# A minibinder against demethylrebeccamycin-D-glucose O-methyltransferase

The binder covers a surface of this bacterial methyltransferase made of an N-terminal helix, a tryptophan-containing aromatic patch, and neighbouring loops with small and charged residues. The binder has 86 residues in three helices.

Target sequence: MRDHSAAIAGYWDAAAASFDEEPDHGLRADATRAAWAALLRSWLPAPPAEVLDAGCGTGSLSLLLAEDGHRVVGVDLSQKMIQRARAKFAAAQVEGRFLVGDAAVPPADGTSFDAVLCRHLIWTLPDPVAALREWVARLRPGGRLVLVEGRWGRSGEGSAPYADGAGGLPWQAGVGAADLAACVRPLVAGLRIEPLSDVQDLWGGAAVSDERYALIGEAGEIRG

Starting binder: GETLEELDEEEKEYAEELIEAHMELLRRISEVAEELKRLSGDPEDVARINSEAYRAKMYVMGGMFRFFPAAVKIVEEMERELERRR

Folding the sequences together gives this model.
Amino acid sequence: MRDHSAAIAGYWDAAAASFDEEPDHGLRADATRAAWAALLRSWLPAPPAEVLDAGCGTGSLSLLLAEDGHRVVGVDLSQKMIQRARAKFAAAQVEGRFLVGDAAVPPADGTSFDAVLCRHLIWTLPDPVAALREWVARLRPGGRLVLVEGRWGRSGEGSAPYADGAGGLPWQAGVGAADLAACVRPLVAGLRIEPLSDVQDLWGGAAVSDERYALIGEAGEIRG
Amino acid sequence: GETLEELDEEEKEYAEELIEAHMELLRRISEVAEELKRLSGDPEDVARINSEAYRAKMYVMGGMFRFFPAAVKIVEEMERELERRR
Repeated sequence: MRDHSAAIAGYWDAAAASFDEEPDHGLRADATRAAWAALLRSWLPAPPAEVLDAGCGTGSLSLLLAEDGHRVVGVDLSQKMIQRARAKFAAAQVEGRFLVGDAAVPPADGTSFDAVLCRHLIWTLPDPVAALREWVARLRPGGRLVLVEGRWGRSGEGSAPYADGAGGLPWQAGVGAADLAACVRPLVAGLRIEPLSDVQDLWGGAAVSDERYALIGEAGEIRG
Repeated sequence: GETLEELDEEEKEYAEELIEAHMELLRRISEVAEELKRLSGDPEDVARINSEAYRAKMYVMGGMFRFFPAAVKIVEEMERELERRR
């Protein structure tokens, strides 16, 4: 079997050019952008807060956070995604810090955050539970973990019909809210889930029938 | 992280072909989904079409872990459905 590592990196770099064509990525429609902005305000502490955007892509959510007055650090594996995020910030005349790197192991420069935001990244991770632990460890006391995720696989697709040779992605068909909550609950002091599927403005006005949600966790004073 | 330029010529050609196949499949998914929605008069059917396209696109994006055949299968099912509606 050929090594696909360079193809994966090349794939995300190629995808960067058209990534924002999806309504919930580019946020070009005013209603969609406003809906995401309102939800981010409801999930995060009042600005200014220091926020890690883990797997920030082209930086569209990071931009909303920065425009609200937050201090944003965005991390993405793709150099092309980061270049586009920096360009968005430059065009908007806002400041933010963008790093090419593994969002599951954010830079260990001693930075703690008031919030960690992760949208639609966890399914790509070979060890999502380890990433969850790492993100919570980077939170200040009372900080918030905000996970925007979903489940797109049909019943039975999350089992091993395509697992031959795949010691890889435990959540490759997405992850249901109950399952994600079970993984996060031991790490946080409080947790809630907000269903998002029926909020059509988030999806460019599109109706959807798959599970989409936000999980908001609150770090305690003591982790143990 | 390994880049395309770090591969030998045969490996680079294979990687480029794989990337092109993924991008083409994403384009096909979008085209079929838009046509199916244009032919639909039912909001629940539109929601189903959107979610099936989303599922197919997610499998295309995960294709480096052998999801690619699943994505192709979903697209072929959508294309067959389109033919039935024409």

All structures and binding effects here are computed predictions, and none comes from a laboratory measurement. Each design mutates the template, meaning the best design so far. Residues belong to the binder unless marked as the target's.

## The middle helix and its flanks

It seems that L4->G/S51->Y/K57->H/F67->Y, placed in the starting template, is very unfavorable to predicted binding. In the template, S51 on helix 2 hydrogen bonds to target S209 and D210, K57 forms a salt bridge with target E22, and F67 on helix 3 rests against target Q172. L4 only grazes the target. The mutant cannot be placed reliably. Tyrosine may be too bulky for the serine's site, and histidine may not sustain the salt bridge, but neither is tested alone.

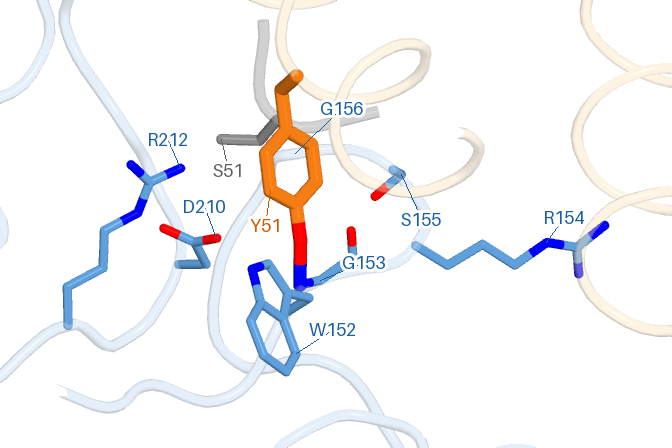
S51->Y near target D210 and R212, with the old side chain gray, the new one orange and target residues blue. Throughout, dashed lines are the polar contacts of just the one model drawn; the text counts only contacts that most of the models share.

If you make E52->L/Y54->G/M58->R/Y59->E, predicted binding goes down sharply. Y54, M58 and Y59 of helix 2 all lie against target W152, while E52 pairs with target R154. No dependable complex emerges, plausibly because two rings are gone and charged side chains now face an aromatic patch.

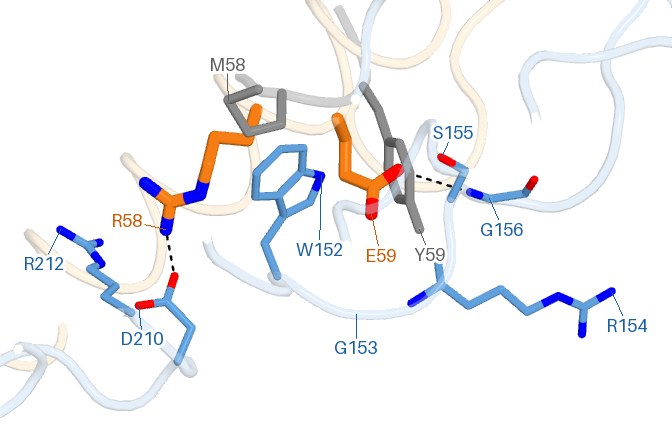
Y59->E and M58->R, with target W152 and R154.

E11->D/N50->I/R55->D/R66->Y renders the binder much less potent in the prediction, and its position becomes uncertain. N50 originally hydrogen bonds to the backbone of target A207, and R55 lies on target W152 while pairing with target E157. Isoleucine's side chain cannot make that hydrogen bond, and aspartate would be expected to repel the glutamate. E11 and R66 have little contact to lose.

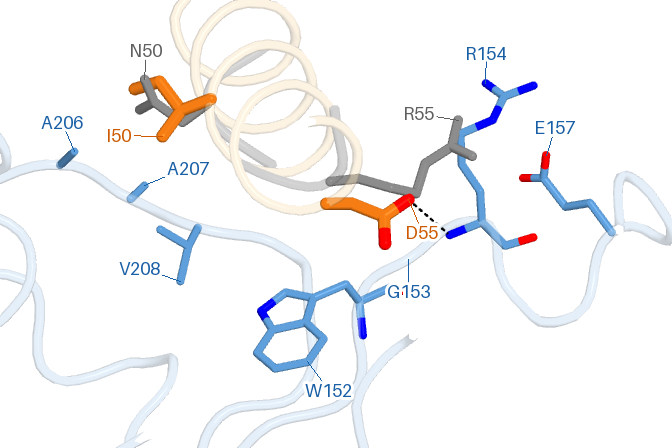
R55->D and N50->I, with target W152, E157 and A207.

The predicted binding change for Y59->I/M64->F is essentially none, and the template is kept. I59 gives up the tyrosine's packing and its hydrogen bond to target E157. In the loop after helix 2, position 64 trades target I8 for target Y11. The binder shifts, bringing F65 onto target Y11 and R66 to target Y162 and Q172. These gains may offset the loss.

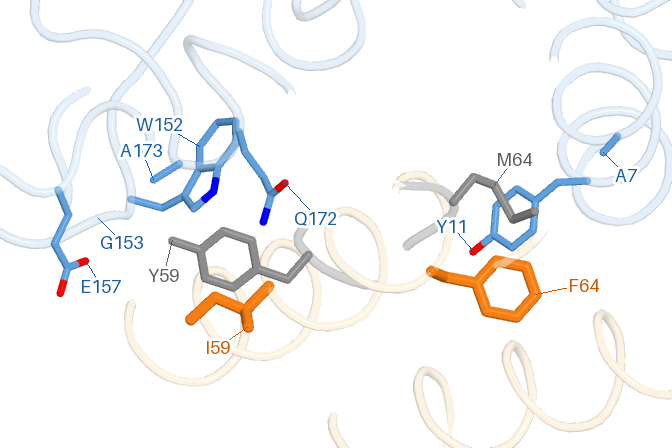
Y59->I and M64->F, with target Y11, W152 and E157.

In silico, the affinity of E2->M/N50->E/S51->E/F67->Q declines steeply relative to the template. The hydrogen bonds from N50 and S51 to the target loop around D210 use short, neutral side chains. Glutamates probably crowd that loop and repel its aspartate, although there is no trustworthy structure to confirm it. The design also removes the F67 ring and replaces E2, which touches target A6.

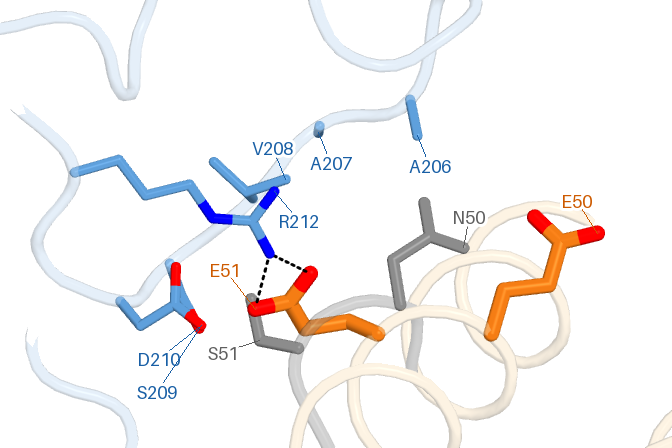
S51->E and N50->E, with target A207, S209 and D210.

M58->W/Y59->Q is likely, by prediction, detrimental to binding. M58 sits among target H120, W123 and W152, where a flexible methionine may fit better than a rigid tryptophan. Glutamine also removes the neighbouring Y59 ring from target W152. The mutant has no well-defined placement, and the two effects cannot be separated.

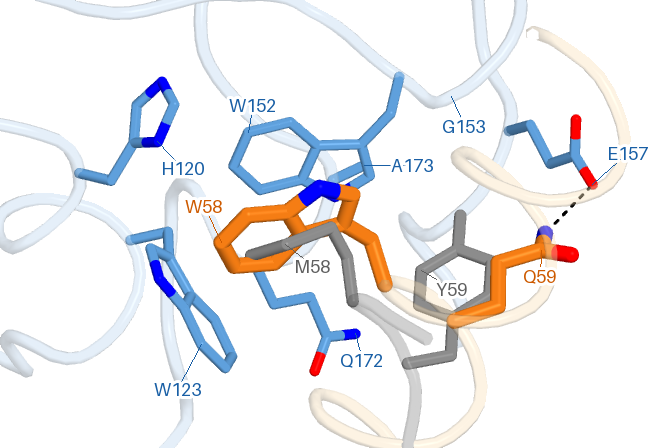
M58->W and Y59->Q, with target H120, W123 and W152.

## The outer helices

It seems that A15->E/P69->Y is strongly favorable to predicted binding, and this design becomes the template. Y69 on helix 3 reaches target Y162, whereas proline has no lasting contact. On helix 1, E15 loses the alanine's faint touch on target A7. The binder shifts, adding packing of K57 against target E22 and F67 against target W123, while shedding some elsewhere, including M61 against target Y11. The new ring, the removal of proline or the shift could each contribute.

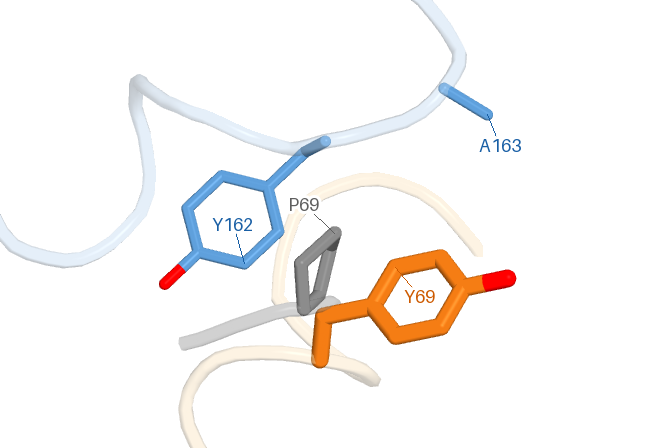
P69->Y, with target Y162 and A163.

## The middle helix and the loop after it

If you make E11->D/V46->I/Y54->R/Y59->Q in this template, predicted binding goes down. R54 keeps the tyrosine's packing against target W152 and R212 and gains a salt bridge with target D210. However, it loses the hydrogen bond to target H120 and puts positive charge beside target R212. Q59 makes no lasting contact, and R55 loses some packing as the binder moves. Positions 11 and 46 remain marginal. The new salt bridge apparently cannot make up for the losses.

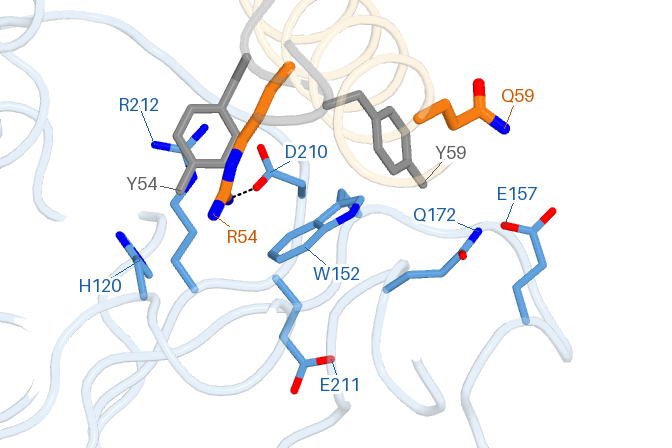
Y54->R and Y59->Q, with target H120, W152, D210 and R212.

M23->I/A47->I/G62->I/Y69->P renders the binder far less potent in the prediction, leaving no reliable complex. In the template, M23 touches target A14, A47 lies against target A207 and V208, and G62 just brushes target W12, W123 and T124. A branched side chain may not fit at that loop glycine. Restoring proline also removes the ring that meets target Y162.

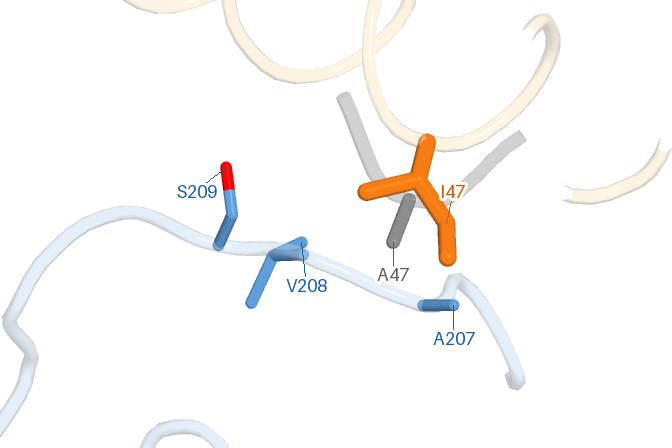
A47->I, with target A207, V208 and S209.

The predicted binding change for M23->Q/S51->R/Y54->G/Y59->R is a large decrease. The design replaces the serine bonded to target S209 and D210, both tyrosines against target W152, and the methionine on target A14. Its binding mode is unresolved, probably because so much of the central face changes together.

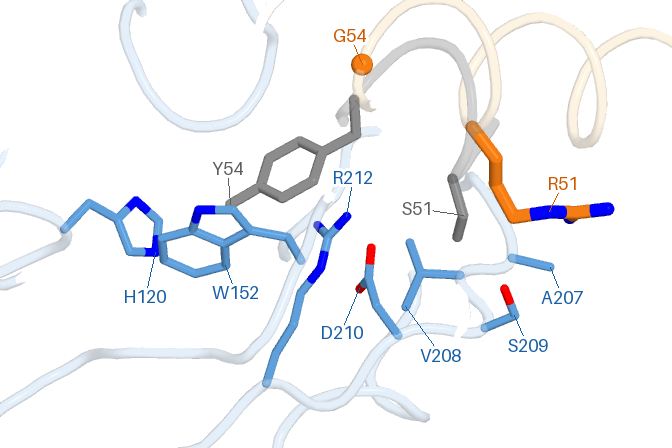
S51->R and Y54->G, with target W152, S209 and D210.

In silico, the affinity of S51->G/Y59->M falls far below the template's. G51 only skims target S209 and D210, without the serine's hydrogen bonds, and M59 does not hold the tyrosine's contacts with target W152 and E157. The binder shifts, and A47 and R55 lose packing too. Since an earlier design tolerates losing Y59, the serine is the stronger suspect, though that comparison involves a different background.

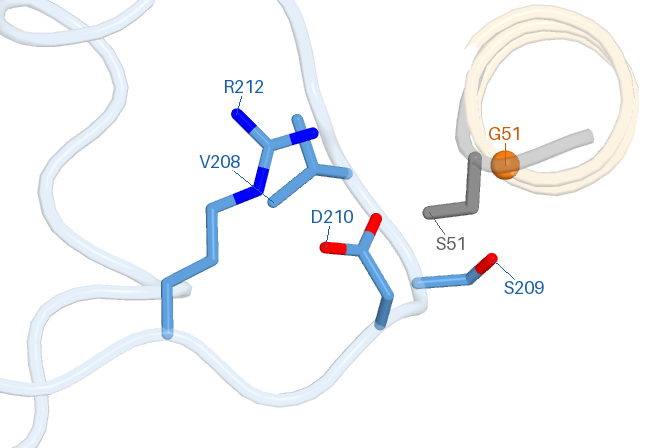
S51->G, with target S209 and D210.

G63->S/M64->F is expected to be detrimental to binding relative to the template. F64 again meets target Y11, while S63 has no stable contact. Helix 1 gains contacts at the target's N terminus, but R55 loses packing against target G153 and E157, as does K57 against target E22. The shift may exchange central contacts for less useful peripheral ones, and the loop may need glycine's flexibility.

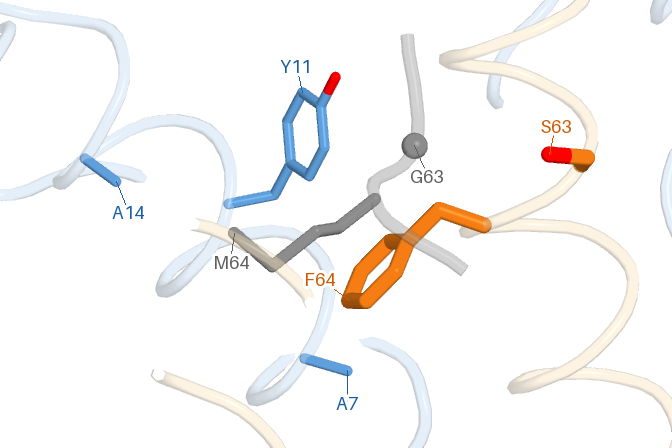
M64->F and G63->S, with target A7, Y11 and A14.

## Charged positions around the interface

It seems that L26->K/A47->R/E52->K/Y69->V is favorable to predicted binding, and all four mutations enter the template. L26 on helix 1 only brushes target S18, whereas K26 hydrogen bonds to it and forms a salt bridge with target E22. R47 keeps the packing against target A207 and V208, and R66 gains a hydrogen bond to the backbone of target G158. Meanwhile, K52 loses the salt bridge to target R154 and V69 leaves target Y162, so neither contact appears essential. K26 is a plausible source of the gain, but no design isolates it.

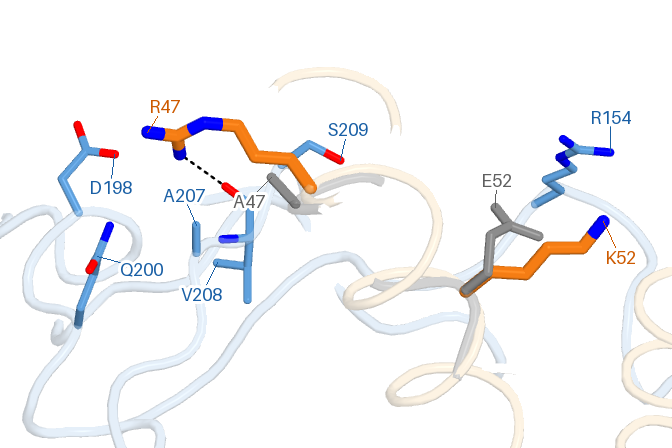
A47->R and E52->K, with target R154, A207 and V208.

If you make E15->L/R47->E/Y54->P/R55->E, predicted binding drops sharply. No credible placement remains. Proline removes the Y54 ring from target W152 and R212 and probably distorts helix 2, while E55 would face target E157 with a like charge. R47->E also brings an acid to target A207 and V208, whereas E15 has no steady contact to lose.

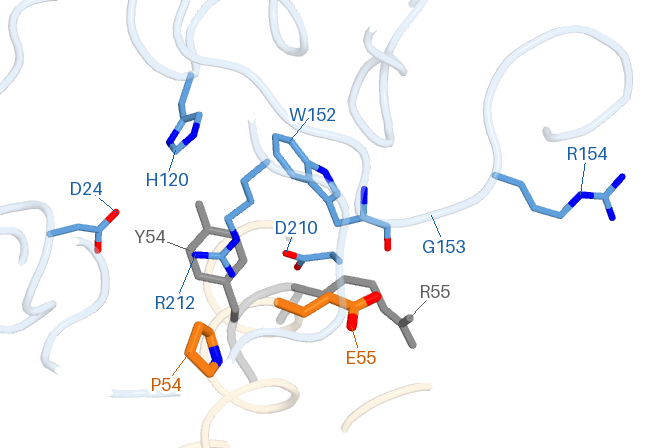
R55->E and Y54->P, with target W152, R154 and R212.

K12->E/K73->D renders the binder neither more nor less potent in the prediction, so the template stays. Neither lysine holds the target. E12 remains free, D73 just grazes target G158 and S159, and L18 picks up target A14. These charge reversals probably lie too far out to matter.

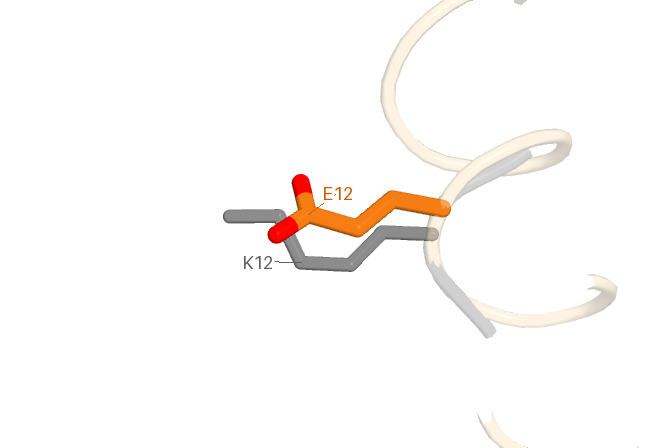
K12->E, with no target residue close enough to draw.

## The whole interface

The best design carries A15->E/L26->K/A47->R/E52->K/P69->V. It is predicted to bind far better than the start, with a confidently modelled interface.

Final binder: GETLEELDEEEKEYEEELIEAHMELKRRISEVAEELKRLSGDPEDVRRINSKAYRAKMYVMGGMFRFFVAAVKIVEEMERELERRR

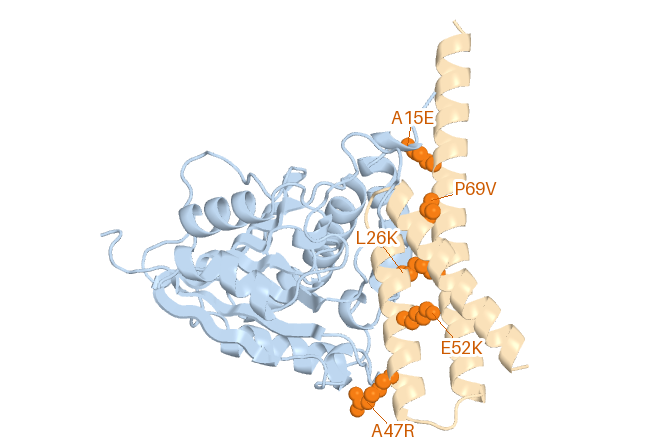
The final complex, with the target pale blue, the binder pale orange and side chains that differ from the start as orange spheres.

The predictions favor a middle helix that covers target W152 and W123 with aromatic and flexible nonpolar side chains, here Y54, M58 and Y59. Beside them, short polar residues at 50 and 51 hydrogen bond to the target loop from A207 to D210. Positive side chains suit the target's acids: R55 for target E157, and K26 and K57 for target E22. On the flanks, I19, H22 and F65 cover the target's N-terminal helix, while R66 and F67 meet target G158 and L169.

Because mutations come in groups, the cautions are inferences. The predictions argue against enlarging or removing the side chain at 51, losing the ring at 54, placing an acid at 55, adding bulk or charge at 58, and replacing the loop glycines at 62 and 63.